A tyrosine on a strand, next to a leucine and two places from a lysine, marks this site on a putative lipoprotein from Sporocytophaga. The binder is a nanobody, and both chains are numbered sequentially. All structures and binding effects here are computed, and none is measured at the bench.

Target sequence, possibly a single domain: MACSKPEKKELSISDFETKIKSDMDYYSMVETFGKPSKDIGRGIHIYVYELKDSTKMLVGFTDKVLYAKQINRKEEIVKDLLVGN

Starting nanobody: QVQLQESGGGLVQAGGSLRLSCAASGRTISTYIAGWFRQAPGKEREFVAAVNPSGSRTYNADSVKGRFTISRDNAKNTVSLQMNSLKPEDTAVYYCAAFGSTTSVKADPEYWGQGTQVTVSS

Predicted structure:
């Protein structure tokens, strides 16, 4: 019998708009949004979350959240949640 | 394409101060988050400080809070790190970095400098 992983959290842009903060550490981020689907960063972490509308949330991260950007399938930024922070 | 070059590193006694500078060339980084990172021998690179594009908000690692101040001058296309009350544990190679513009992730990779050595003697 294969052990199945828990279903990933289904996330919307609204979940990030209301909950993402620049002072979140990794454990707070995972508690809030679940584990990211991957990390595409080379120097800092860039955590990827798949969203319900087939866009992605990119979360730039060091020891805390630096930025959070929603991108479309062309990798254009369609929303930047922490502008000015 | 952006090139980043750090300067201002050196040898300093504990309790002393240094100011690091990062000059960007190729194009402006005024729309980028800019930051400083450091790596001591045998350790992973760690975050030190970052500044948003306008310079109005800064972020510091807990280990340097109250001692280090990041700033930027977009007219000169530079980023600086004022390092006060230096400790031997601040000894590391310090790297300047710039992270993606606000227009397209694909067109704006991360940029990194070559690093400058800071050595704090006790």
């Amino acid at each position: 019998m294969a052990c199945s992983k828990p279903e990933k959290k289904e996330l919307s842009i609204s979940d990030f708009e209301t909950k993402i903060k620049s002072d979140m550490d990794y454990y707070s981020m995972v508690e809030t949004f679940g584990k990211p689907s991957k990390d595409i960063g080379r120097g800092i972490h860039i955590y990827v979350y798949e969203l319900k509308d087939s866009t992605k949330m990119l979360v730039g991260f060091t020891d805390k959240v630096l930025y959070a950007k929603q991108i479309n399938r062309k990798e254009e930024i369609v929303k930047d949640l922490l502008v000015g922070n | 394409q952006v090139q980043l070059q750090e300067s201002g590193g050196g040898l300093v006694q504990a309790g002393g101060s240094l100011r690091l500078s990062c000059a960007a060339s190729g194009r402006t980084i005024s729309t980028y988050i800019a930051g400083w990172f450091r790596q001591a021998p045998g350790k992973e690179r760690e975050f030190v400080a970052a500044v948003n594009p306008s310079g109005s908000r800064t972020y510091n690692a807990d280990s340097v809070k109250g001692r280090f101040t990041i700033s930027r001058d977009n007219a000169k296309n530079t980023v600086s790190l004022q390092m006060n009350s230096l400790k031997p544990e601040d000894t590391a190679v310090y790297y300047c970095a710039a992270f993606g513009s606000t227009t397209s992730v694909k067109a704006d990779p991360e940029y990194w400098g070559q690093g400058t050595q800071v050595t704090v003697s006790s």

At the start, binder Ile33 in CDR1 rests on that tyrosine, target Tyr67. Binder Phe37 and Phe99 cover target Ile44, while binder Phe47 and Trp112 meet target Thr62 and Gly43. This nanobody is the first baseline. Every mutation is in the binder, and every design is built on the current baseline and compared with it.

Thr102Ile, Val105Leu and Lys106Asn likely make the nanobody a looser binder. In the baseline's CDR3, Val105 forms a backbone-to-backbone hydrogen bond with target Glu75, Lys106 leans on the same glutamate, and Thr102 only grazes the target. The variant has no reliable pose, so its contacts are unknown, and it is dropped.

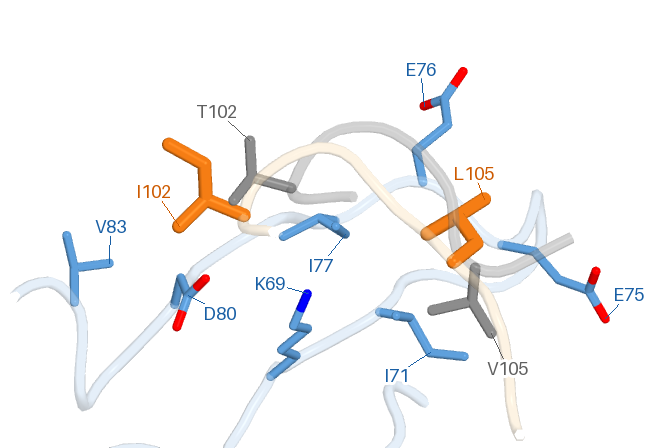
Val105Leu and Thr102Ile near target Lys69, Glu75 and Ile77, with old side chains gray, new ones orange and target residues blue. The close-ups each come from a single predicted structure, whose polar contacts are dashed; only those that persist from model to model count as bonds in the text.

With Arg57Asp and Pro109Asp, predicted affinity is similar to the baseline's. In CDR2, Arg57 lies against the target's terminal Asn85, which the shorter aspartate hardly reaches. Position 109 gives up a faint touch on target Arg42, and binder Tyr59 loses its packing on target Leu66. These contacts seem dispensable here, but the baseline stays.

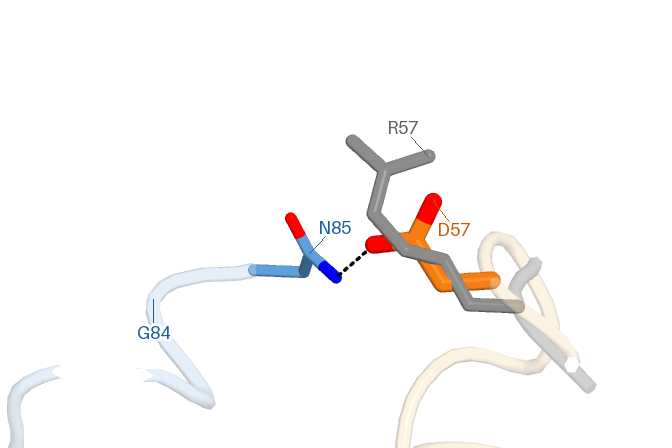
Arg57Asp beside target Gly84 and Asn85.

For the Tyr59Phe and Thr102Phe variant, the modelled interface binds about the same. Lacking a hydroxyl, Phe59 loses the hydrogen bond to target Asn85's backbone, but packs on target Lys64 and Leu66. Phe102 just brushes target Ile77. The pose shifts: binder Ile33 gains target Leu66 and binder Phe47 gains target Ile44, while binder Ser101 and Trp112 lose contacts. The trade appears even, and neither mutation is kept.

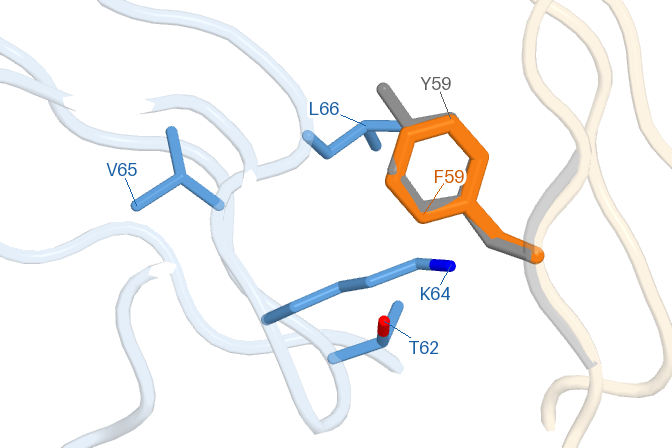
Tyr59Phe near target Lys64 and Leu66, with the old binder overlaid on the new pose.

Asn52Leu, Phe99His and Gly100Pro likely loosen binding greatly. Of the original residues, only Phe99 makes firm contact, on target Ile44. A more polar histidine may suit that hydrophobic partner poorly, and proline restricts the CDR3 backbone. With no dependable pose, neither explanation can be checked, and the baseline holds.

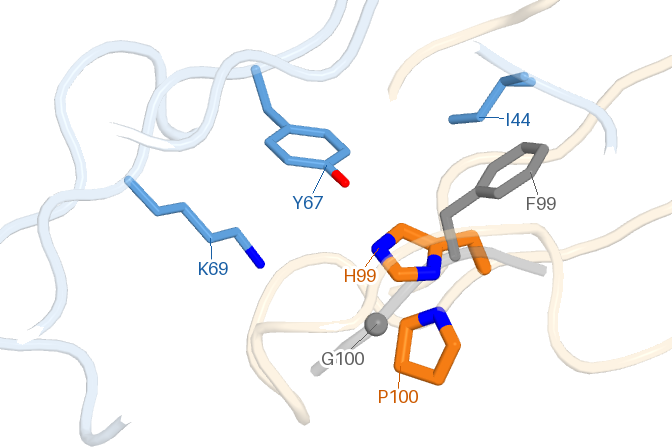
Phe99His and Gly100Pro with target Ile44, Tyr67 and Lys69.

Asn52Ser with Thr103Ser gives lower predicted affinity. Asn52 only skims target Gly84 and Asn85, as Thr103 does target Glu76 and Ile77. Such light contacts do not explain why two modest trims leave the pose uncertain. Both are discarded.

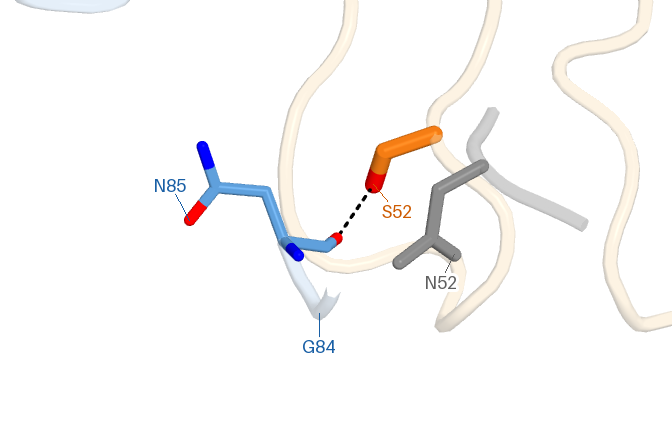
Asn52Ser beside target Gly84 and Asn85.

For Ser101Thr, Thr102Arg and Thr103Arg, the interface is computed to bind worse. The baseline's Ser101 hydrogen-bonds through its backbone to target Lys69. Two arginines near that lysine could add repulsion, although target Glu76 and Asp80 are also close. No clear pose emerges to settle this, and the design is set aside.

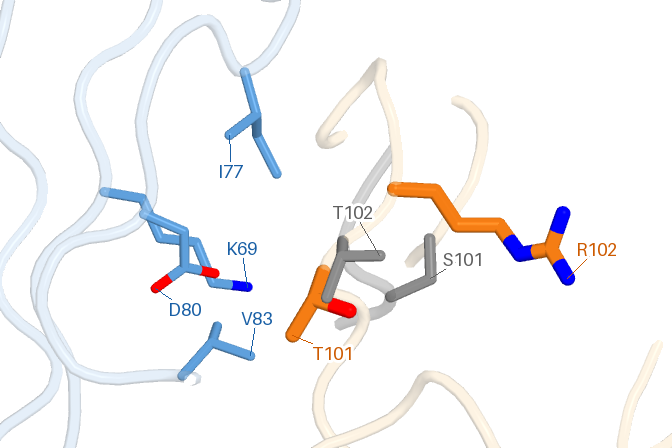
Ser101Thr and Thr102Arg near target Lys69, Ile77 and Asp80.

Arg57Leu, Tyr59Trp and Ser101Leu likely weaken binding. They put larger or greasier side chains where the baseline meets target Asn85, Leu66 and Lys69. The tyrosine's hydroxyl goes too, though the phenylalanine variant manages without it. The new contacts cannot be placed, and the baseline is unchanged.

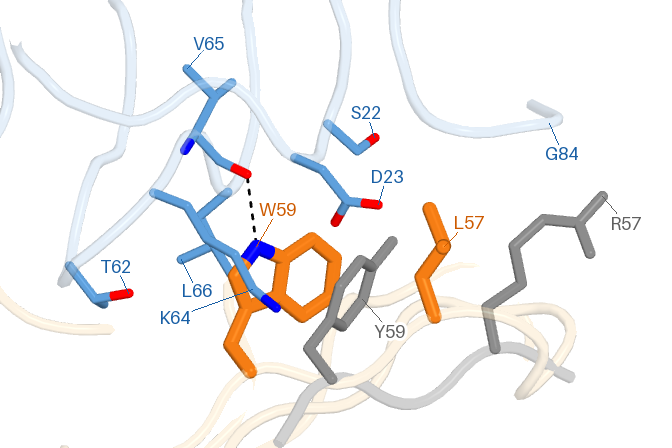
Tyr59Trp and Arg57Leu near target Lys64, Leu66 and Gly84.

With Ile33Met, Tyr59Asp and Ser104Thr, expected affinity is lower. A flexible chain replaces the branched one on target Tyr67, and a short acid replaces the ring on target Leu66. Either might cost packing, whereas Ser104 has little contact to lose. The pose is unresolved, and nothing carries forward.

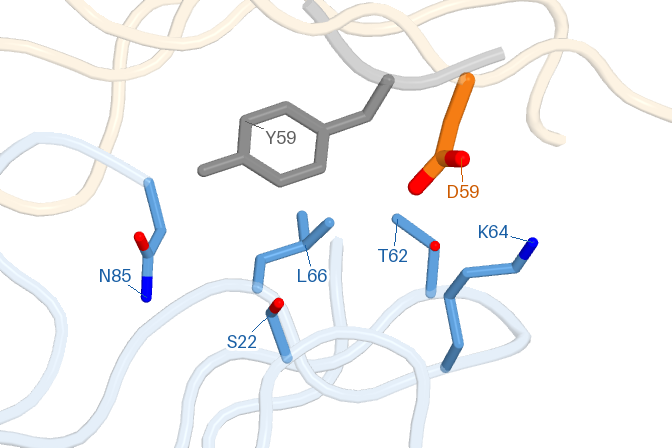
Tyr59Asp near target Lys64, Leu66 and Asn85.

The Tyr59Lys and Glu110Phe variant is predicted to bind worse. Glu110, in CDR3, hydrogen-bonds to the backbone of target Gly43, which a phenyl side chain cannot do. Lys59 also removes the ring from target Leu66. No trustworthy pose forms, the two effects cannot be separated, and the baseline remains.

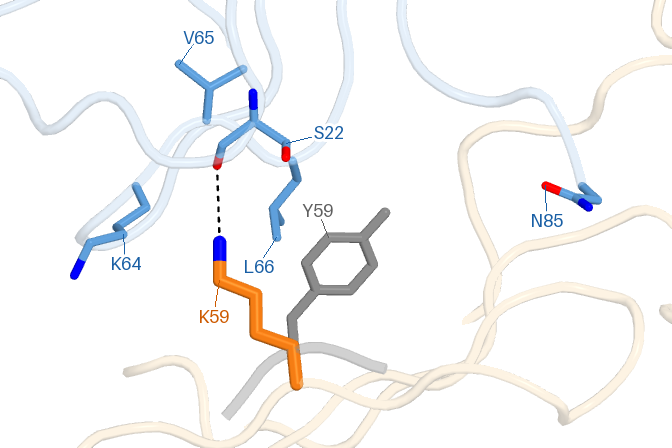
Tyr59Lys near target Lys64, Val65 and Leu66.

Thr102Trp, Thr103Tyr and Glu110Ser likely make a much looser binder. Two large rings replace threonines that scarcely reach target Ile77, and serine may be too short to keep the glutamate's bond to target Gly43. Without a credible pose this remains conjecture, and the design is dropped.

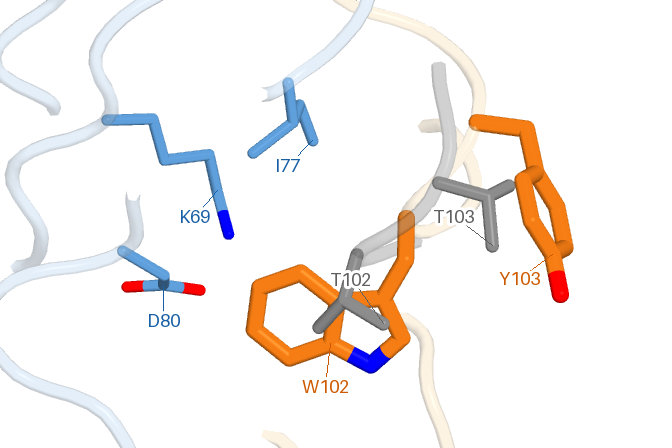
Thr102Trp and Thr103Tyr near target Lys69, Ile77 and Asp80.

Asn52Tyr with Tyr59Lys gives higher predicted affinity. Where Asn52 only skims the target's tail, Tyr52 packs on target Val83 and hydrogen-bonds to the backbone of target Leu66. Lys59 trades the old ring's contacts for a hydrogen bond to target Val65's backbone, and binder Glu110 gains packing on target Ile46. Since Lys59 also appears in the weaker Glu110Phe design, its value may depend on having Tyr52 or keeping Glu110. This pair becomes the baseline.

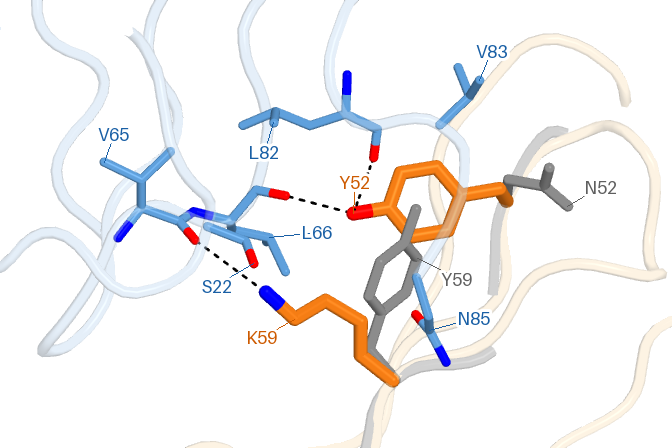
Tyr59Lys and Asn52Tyr with target Val65, Leu66 and Val83, the old binder overlaid on the new pose.

For Ser101Asp and Glu110Thr, the modelled interface binds far worse. In this baseline Glu110 hydrogen-bonds to the backbones of target Arg42 and Gly43 and packs on target Arg42 and Ile46. Thr110 keeps only a bond to the Arg42 backbone, Asp101 barely meets target Lys69, and the pose moves. Losing the glutamate's reach is a plausible cause, though it is not tested alone. Both mutations are discarded.

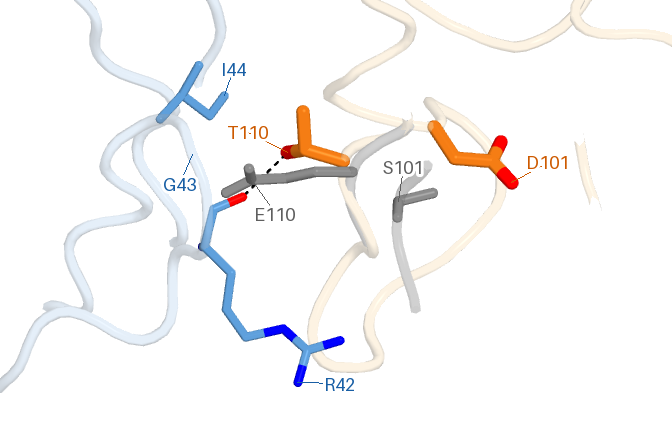
Glu110Thr and Ser101Asp, showing target Arg42, Gly43 and Ile44, with the old binder overlaid on the new pose.

Thr102Asn, Val105Gly and Pro109Glu likely tighten binding. Positions 102 and 105, with no stable contact in the current baseline, now lightly touch the target, around Lys69 and Glu75 respectively. Glu109 gives up proline's packing on target Ile46 and only grazes target Arg42. The firmer gains lie elsewhere: binder Ala107 packs on target Ile77, and binder Glu110 bonds to target Ile44's backbone. A more flexible CDR3 may be settling better. All three enter the baseline.

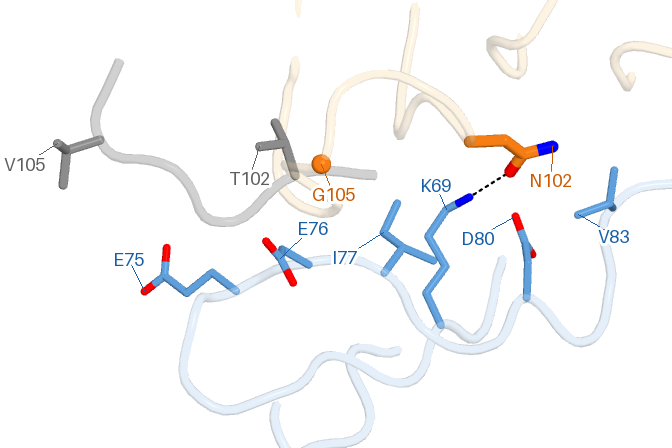
Thr102Asn and Val105Gly near target Lys69, Glu75 and Asp80, with the old binder overlaid on the new pose.

With Phe99Ile, Asn102Trp and Gly105Asn, computed affinity is lower. Ile99 still packs on target Ile44 and Leu66, and Asn105 still just touches target Glu75. Trp102 even adds packing and a hydrogen bond with target Asp80. The contacts do not account for the loss, and the baseline stands.

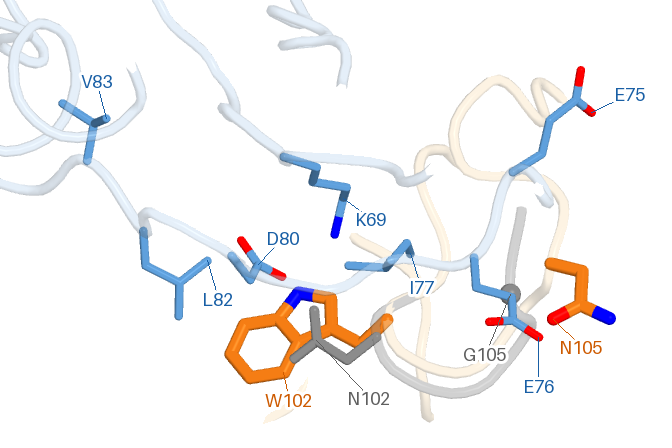
Asn102Trp and Gly105Asn near target Glu75, Ile77 and Asp80.

The Pro53Trp and Gly100Trp variant is predicted to bind much worse. Trp53 reaches target Val83, which the proline does not. Trp100 replaces glycine's backbone hydrogen bond to target Lys69 with packing on target Tyr67, Lys69 and Asp80. However, binder Ala107 loses target Ile77, and binder Glu110 loses target Ile44 and Ile46. The added bulk may be prying CDR3 away, and neither tryptophan is kept.

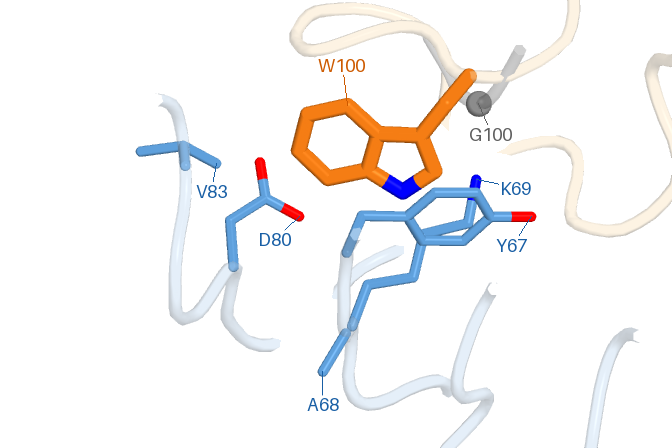
Gly100Trp with target Tyr67, Lys69 and Asp80.

Ile33Phe and Ala107Ile likely make a tighter binder. Phe33 extends the packing on target Tyr67 to Leu66. Ile107 loses alanine's backbone hydrogen bond to Tyr67 but packs on target Leu58, Tyr67, Lys69 and Ile77. Binder Phe47, Phe99 and Ser104 gain packing, while binder Phe37 loses a contact and Tyr52 and Arg57 lose hydrogen bonds. Fuller cover of the hydrophobic strand surface seems to outweigh those losses, and both mutations are kept.

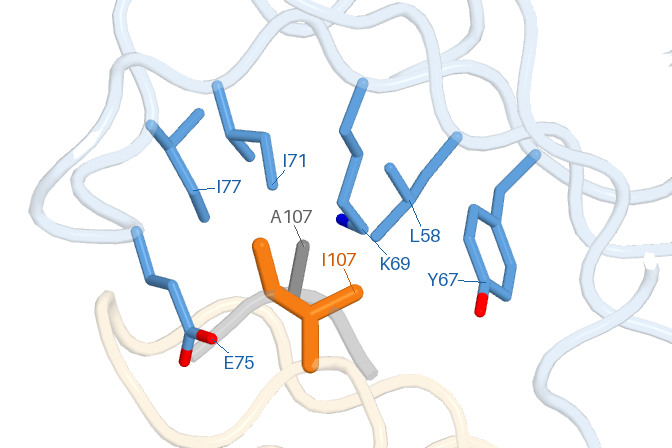
Ala107Ile among target Leu58, Tyr67, Lys69 and Ile77.

That design is the best overall, with a confidently modelled interface and far better predicted binding than the start. It carries Ile33Phe, Asn52Tyr, Tyr59Lys, Thr102Asn, Val105Gly, Ala107Ile and Pro109Glu.

Final nanobody: QVQLQESGGGLVQAGGSLRLSCAASGRTISTYFAGWFRQAPGKEREFVAAVYPSGSRTKNADSVKGRFTISRDNAKNTVSLQMNSLKPEDTAVYYCAAFGSNTSGKIDEEYWGQGTQVTVSS

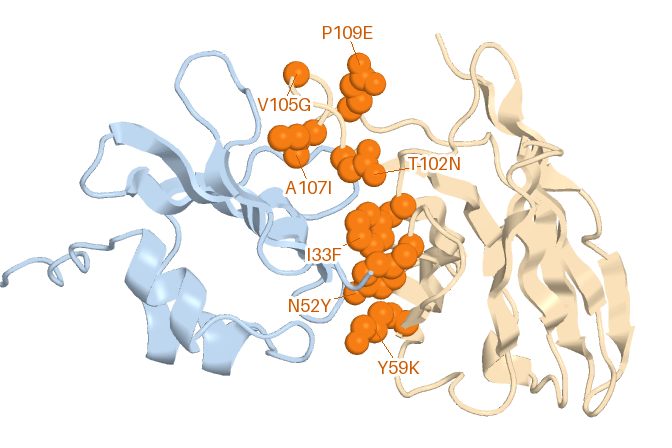
The whole final complex, with the target pale blue, the binder pale orange and side chains that differ from the start as orange spheres.

The predictions favor hydrophobic cover on both sides of target Tyr67. Binder Phe33 and Tyr52 supply rings against target Leu66, and Ile107 supplies a branched aliphatic chain between target Leu58 and Ile77. Aromatic binder residues 37, 99 and 112 cover target Ile44, with Phe47 on target Thr62 and Asp63.

At the edges, the favored contacts are polar. Binder Glu110 bonds to the target backbone from Arg42 to Ile44, and every design that replaces it scores as a weaker predicted binder. Small residues at binder 104 and 105 bond to the backbones of target Ile77 and Glu75. Binder Asp62 forms a salt bridge with target Lys64, though binder Lys65 puts a like charge nearby.

The predictions argue against replacing binder Phe99 or Glu110, putting proline or tryptophan at binder 100, or putting tryptophan at binder 102. Since all mutations come in groups, these cautions rest on combinations. They favor side chains that fill the hydrophobic surface while leaving CDR3 free to reach the target's backbone.